# Editing a minibinder against Peptidase S14

Target, Peptidase S14: MTTIVYDAKIRRMASDSRAFSGSSHPIGAKRKIHRIEAGKYKGSLLGVSSTVPGMNEFVTQWVTGGMSKEAFGTNEPDFEALLVKVDGSRFFFNNSIYPSGPIEADFIAIGSGCAYALGAFRAGADMLGAVNVAIECDPFSEPPIVTLQLDTSDANQPSKIGRVVRLFRKYRGTATQ

Starting binder, 73 residues: EEIMLGSRNAELELADGSVLTLYIGLVETEDGIFMIPAVDNNGERVPLSEADRKKVMDILEEAYAERQARALQ

Computed backbone of the complex, before any changes:
Amino acid sequence: MTTIVYDAKIRRMASDSRAFSGSSHPIGAKRKIHRIEAGKYKGSLLGVSSTVPGMNEFVTQWVTGGMSKEAFGTNEPDFEALLVKVDGSRFFFNNSIYPSGPIEADFIAIGSGCAYALGAFRAGADMLGAVNVAIECDPFSEPPIVTLQLDTSDANQPSKIGRVVRLFRKYRGTATQ
Amino acid sequence: EEIMLGSRNAELELADGSVLTLYIGLVETEDGIFMIPAVDNNGERVPLSEADRKKVMDILEEAYAERQARALQ
């Protein structure tokens, strides 16, 4: 129940925020993309899509610990994941602890909304537009759109944004219901 | 963690006279709202002057307002 994308040109990952636990009703927001903070894959971006409670956190910890077969143990690999290493190389996990890759595609999408996002991107949408289309089409994808930049050397620049902040806050407050 | 507020590819004439197509956008963090680094067609970051940042803000505000007006129709 997820839309996760990576745009290789701008080196940025994005996702929806829908939390779902086997009910047709939303249960809140869920963080689906992460920066790996330690270990062999430190600095990598990881997106995880799974219907299994706790799987996103487990896979994130598993990657942080080095992705050994032993550490995964006997758990069923009921997840999709997109791993982007610091060198930009990209790897896809499809219900397996053994990834495909490195992937050469300039835009990668995983999860229940992936076809909508990929189609929109190929039709001319940017990354944000592609995820927005997936949110509109996939009943299991939901705003807000969360994003991570692969490169951390230049942080985002502060904005002088009085008019824009007021506009964004107005619509964000309205959209929460 | 960042919430994407808006973005687009836009053609801009920069203060130095060059004309580039740039990916531009805004994100919200716990520390406030920030402009993402502008990236050209080759994926290279392009530093922006204060005047260029103002142009970027005007473009993003217009795009956001237009999108919201369509959503309300």
């Amino acid at each position: 129940m997820t839309t996760i994308v990576y745009d290789a040109k701008i080196r940025r990952m994005a996702s929806d925020s829908r939390a779902f636990s086997g009910s047709s009703h939303p249960i809140g927001a869920k963080r689906k993309i992460h920066r790996i903070e330690a270990g062999k894959y430190k600095g990598s971006l990881l997106g995880v899509s799974s219907t299994v409670p706790g799987m996103n956190e487990f896979v994130t910890q598993w990657v942080t610990g080095g992705m050994s077969k032993e550490a995964f143990g006997t758990n069923e690999p009921d997840f999709e994941a997109l791993l982007v290493k610091v060198d930009g190389s990209r790897f896809f996990f499809n219900n397996s602890i053994y990834p495909s890759g490195p992937i050469e595609a300039d835009f990668i999408a995983i999860g229940s909304g992936c076809a909508y996002a990929l189609g929109a991107f190929r039709a001319g949408a940017d990354m944000l537009g592609a995820v927005n289309v997936a949110i509109e089409c996939d009943p299991f994808s939901e705003p807000p759109i969360v994003t991570l930049q692969l490169d951390t050397s230049d942080a985002n620049q502060p904005s002088k944004i009085g008019r824009v902040v007021r506009l964004f806050r107005k619509y964000r407050g309205t959209a929460t219901q | 963690e960042e919430i994407m507020l808006g973005s687009r590819n836009a053609e801009l004439e920069l203060a130095d006279g060059s004309v580039l197509t740039l990916y531009i956008g805004l994100v919200e963090t716990e520390d406030g709202i920030f402009m993402i680094p502008a990236v050209d067609n080759n994926g290279e970051r392009v530093p922006l002057s204060e005047a260029d940042r103002k142009k970027v803000m005007d473009i993003l505000e217009e795009a956001y307002a237009e999108r919201q007006a369509r959503a309300l129709q």

The binder's first strand pairs with the target strand carrying I145 and T147, beside target L128. Acidic residues at the binder's N-terminus meet target R12 and R31. Its third strand follows the target loop around N156 to P158, while its helix lies against the stretch from target K160 to Y171.

Nothing here is measured: all structures and effects on binding are computed. Each trial edits the incumbent, the best binder so far, and is compared with it.

## Trial 1

Q: Binder Q68, in the helix, rests against target Y171. What does Q68V do?

A: The variant ranks worse and is dropped. V68 has no lasting contact, and the binder shifts, losing links to target F168 and R172. Valine may be too short to reach target Y171, and it generally suits helices less well.

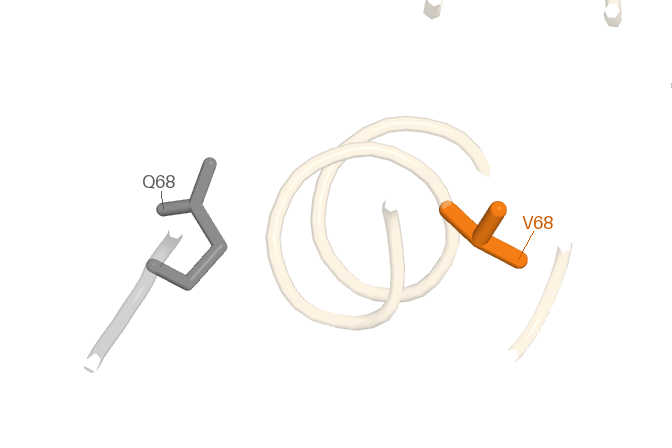
Q68V, with the old binder overlaid on the new pose: the old side chain is gray, the new one orange, and target residues, blue in other close-ups, are too distant to appear. Here and below, any dashes link polar atoms that lie close in one sampled model; the description keeps to bonds found in a majority of the models.

## Trial 2

Q: Binder E1 forms a salt bridge with target R31, binder E2 forms one with target R12, and binder D40 grazes target K9. How do the loop edits E1I/E2N/D40Q fare?

A: Predicted affinity decreases sharply, and the incumbent stays. The variant cannot be placed reliably. Removing the charges that face the arginines is a plausible cause, though no edit is isolated.

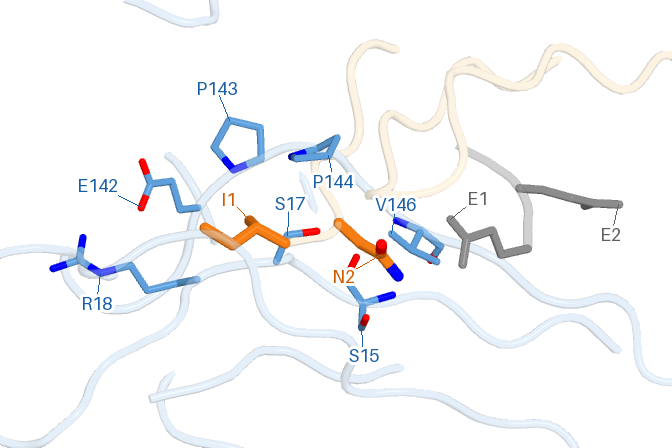
E1I/E2N overlaid on the incumbent's pose, near target R18, E142, P144 and V146.

## Trial 3

Q: Binder E61, in the helix, touches target R163 and V164 and pairs with the arginine's charge. What follows from E61L?

A: The variant is predicted to bind more weakly and is set aside. L61 meets target V165 in a shifted pose, and the first strand loses contact with target P144 and F168. The new hydrophobic contact apparently does not repay what is lost.

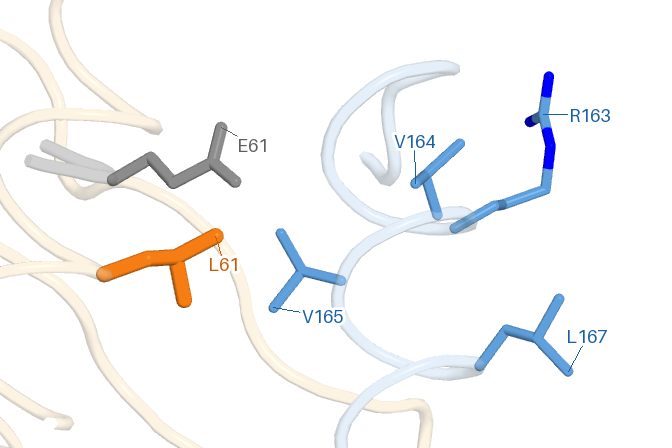
E61L with target R163, V164, V165 and L167.

## Trial 4

Q: Binder M4, in the first strand, nestles against target L128, I145 and T147, with a backbone hydrogen bond to I145. What is the effect of M4T?

A: The edit is computed to be strongly unfavorable and is rejected. No dependable pose emerges. Short, polar threonine probably cannot cover this patch as flexible methionine does.

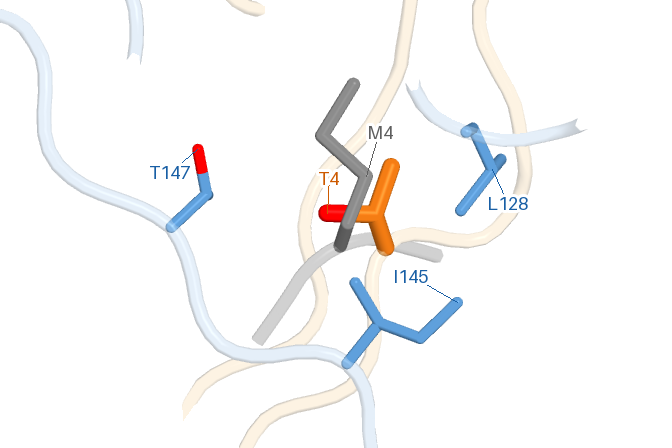
M4T overlaid on the incumbent's pose, with target L128, I145 and T147.

## Trial 5

Q: Binder E1 pairs with target R31, while binder K54 and L72, in the helix, have no stable target partners. What does E1D/K54D/L72F do?

A: It ranks better and becomes the incumbent. D1 keeps the salt bridge, D54 just reaches target R163, and F72 makes no steady contact. Binder I33 gains a backbone hydrogen bond to target I161. Replacing lysine with an acid may suit this basic target loop, but the credit cannot be divided among the edits.

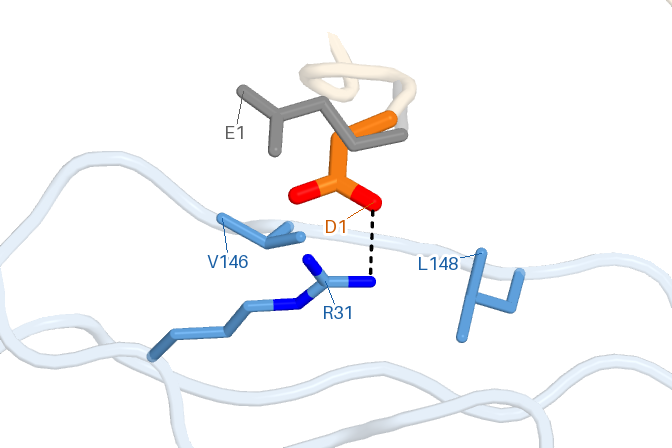
E1D with target R31, V146 and L148.

## Trial 6

Q: In the binder's first strand, L5 touches target F168 and R8 makes a backbone hydrogen bond to target D126. Binder E61 now engages target R163 and V165. How does L5W/R8Y/E61V compare?

A: It ranks far worse and is discarded. Its position on the target is uncertain. The aromatic rings might crowd the strand, or losing glutamate at position 61 might again be costly.

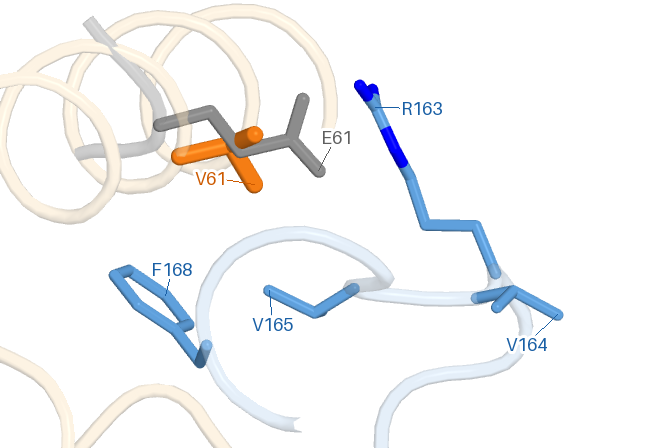
E61V overlaid on the incumbent's pose, with target R163, V164, V165 and F168.

## Trial 7

Q: Binder Y23, in the second strand, lies against target I10 and D126. What happens with Y23W?

A: Predicted affinity increases, and the edit is carried forward. W23 keeps those contacts, reaches target R12 and hydrogen-bonds to target D126. The larger ring probably covers more surface while offering its NH to the aspartate.

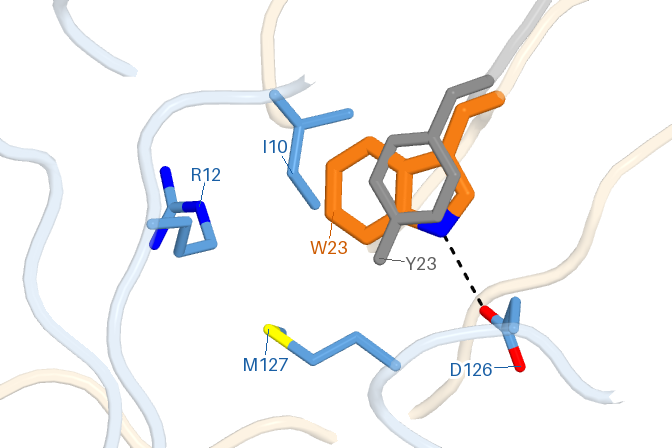
Y23W with target I10, R12, D126 and M127.

## Trial 8

Q: Binder F34, in the third strand, lies along target P158, S159 and K160. What does F34E do?

A: The ranking is essentially unchanged, so the incumbent stays. E34 touches the same residues, although binder I33 loses its backbone bond to target I161. An aromatic ring seems optional here, perhaps because glutamate also suits a nearby lysine.

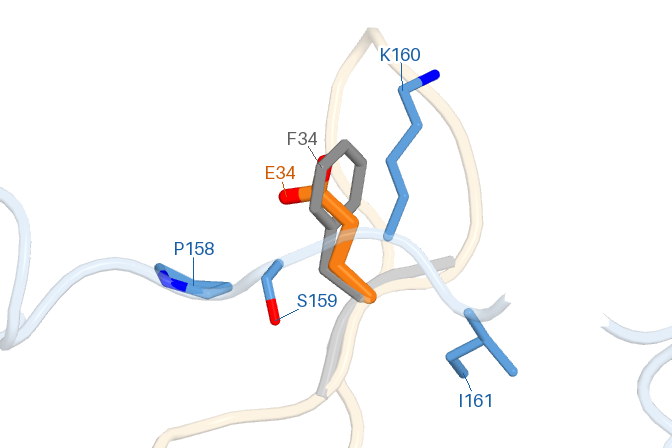
F34E with target P158, S159, K160 and I161.

## Trial 9

Q: Binder E2 pairs with target R12 and bonds to the backbone of target T147. Binder I36, in the third strand, also touches that arginine, and binder loop residue N41 brushes target K9. How does E2L/I36W/N41W fare?

A: These edits are expected to reduce affinity greatly, and none is kept. There is no trustworthy pose to inspect. As in trial 2, the acid facing target R12 is gone, but the bulky tryptophans could equally be responsible.

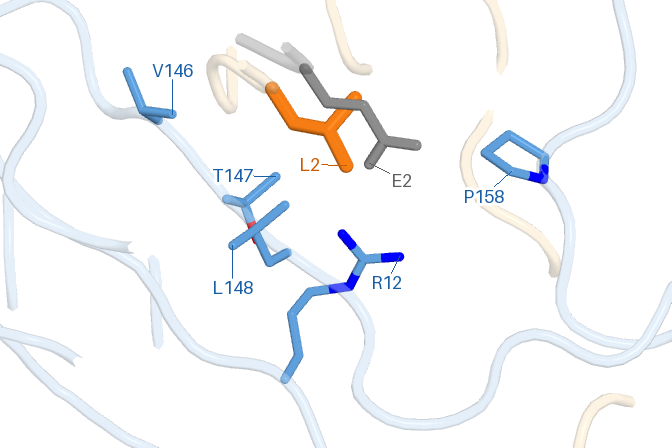
E2L overlaid on the incumbent's pose, with target R12, T147 and P158.

## Trial 10

Q: Binder F34 covers target P158 to K160, while binder R67, in the helix, has no regular target partner. What comes of F34W/R67Y?

A: The variant is predicted to bind more tightly and takes over as incumbent. W34 retains the loop contacts, Y67 meets target L128 and N132, and binder R70 gains a salt bridge to target E136. This new foothold on a target helix may explain the gain, though neither edit is tested alone.

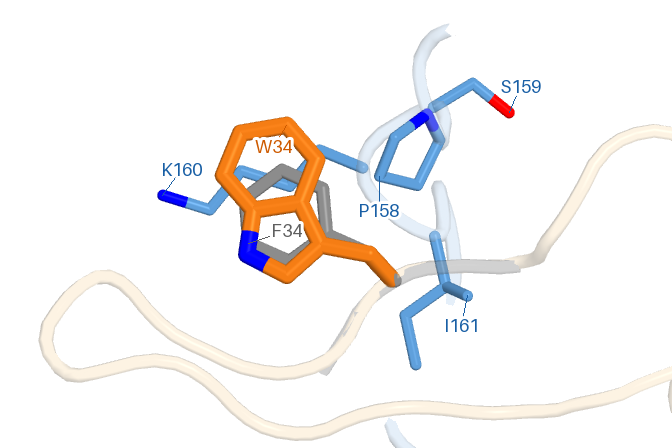
F34W with target P158, S159, K160 and I161.

## Trial 11

Q: Binder V27, in the second strand, skims target T147 and P158. Binder M35, in the third, shares a backbone hydrogen bond with target S159. What does V27I/M35L do?

A: The pair is computed to be highly unfavorable and is dropped. In a shifted pose, I27 presses on target T147, but L35 only grazes target S159 and V165. Disturbed pairing with the target loop is a likely cost, which either edit could cause.

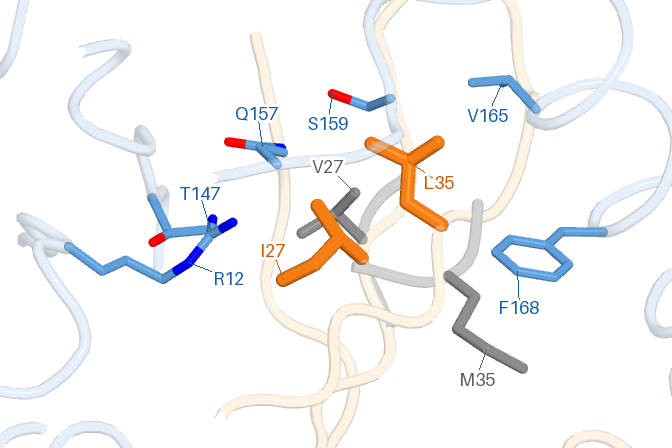
V27I/M35L, with the old binder overlaid on the new pose, near target T147, S159 and V165.

## Trial 12

Q: Binder M35 remains backbone-bonded to target S159 in the incumbent. What does M35L do alone?

A: Predicted affinity decreases steeply, so methionine stays. The binder moves: the L35 backbone now bonds to target V165, and binder I33 loses its hold on target I161. This edit is therefore enough for a large loss without V27I. Branched leucine may favor another alignment of the loop, although the contacts do not show why.

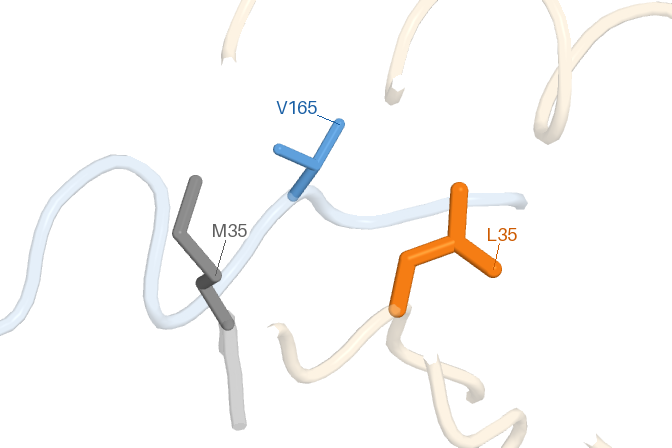
M35L, with the old binder overlaid on the new pose, beside target V165.

## Trial 13

Q: Binder M4 still contacts target L128, I145 and T147. How does M4T fare in the present incumbent?

A: Again it ranks far worse and is rejected. This time the pose holds. T4 keeps target L128 and I145 and adds a hydrogen bond to the latter's backbone, but no longer reaches target T147. Both trials suggest that methionine's length and nonpolar bulk matter.

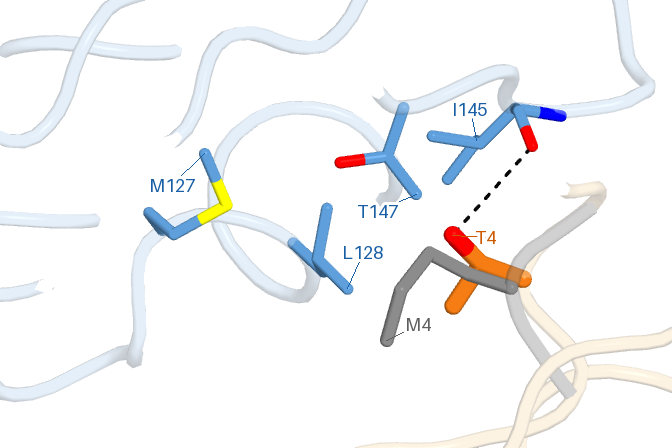
M4T with target M127, L128, I145 and T147.

## Trial 14

Q: Binder M57, in the helix, sits against target I161 and R163. What is the effect of M57L?

A: Predicted affinity stays about level, and the edit is not adopted. L57 makes the same contacts, suggesting that either hydrophobic side chain serves. Binder E61 loses its salt bridge to target R163, so that bridge alone may not explain trial 3.

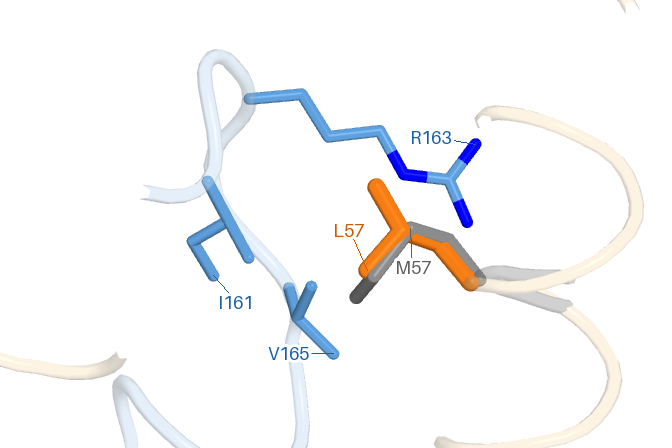
M57L with target I161, R163 and V165.

## Trial 15

Q: Binder S49 lies in a loop without persistent target contact. What does S49T do?

A: The variant ranks about the same, leaving the incumbent in place. T49 also stays clear of the target, which probably explains the tolerance, even though contacts change elsewhere.

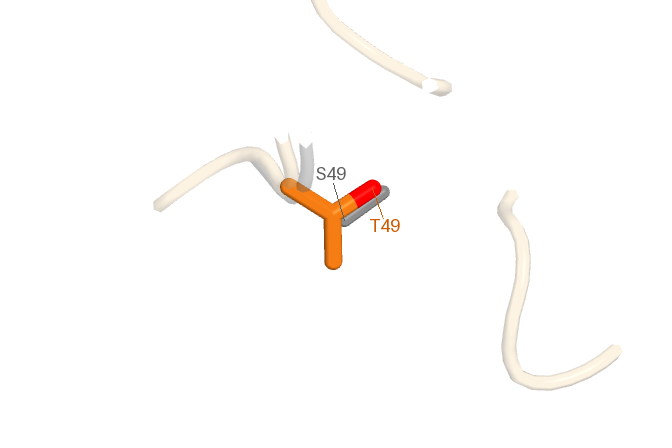
S49T, with no target residue near enough to draw.

## The resulting design and what the target wants

The best design comes from trial 10. It carries E1D/Y23W/F34W/K54D/R67Y/L72F, ranks far better than the start, and has a confidently predicted interface.

Final sequence: DEIMLGSRNAELELADGSVLTLWIGLVETEDGIWMIPAVDNNGERVPLSEADRDKVMDILEEAYAEYQARAFQ

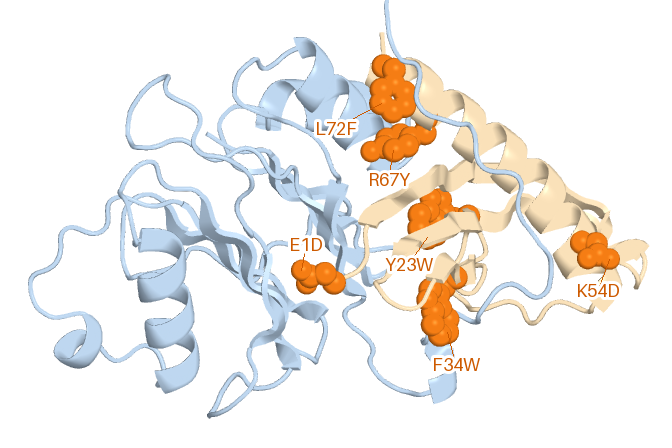
The final complex, with the target pale blue, the binder pale orange, and side chains that differ from the start as orange spheres.

The predictions favor backbone pairing with the target at I145 and T147 and at S159 and I161, supported by methionines at binder positions 4 and 35. At binder position 23 they favor tryptophan, a large ring that can hydrogen-bond to target D126. This is the only gain traced to a single edit.

Combined edits suggest, less firmly, keeping acids at binder positions 1 and 2 opposite target R31 and R12, and placing tyrosine at 67 against target L128 and N132. Along the binder helix, the predictions also prefer glutamate to leucine at 61 and glutamine to valine at 68. Binder positions 34, 49 and 57 tolerate the substitutions tried.

The edits to avoid, by these predictions, are threonine at binder position 4, leucine at 35, and combinations that remove the acids facing the target's arginines. Even a conservative swap depends on its setting: methionine to leucine is computed to be neutral at binder position 57 and strongly unfavorable at 35.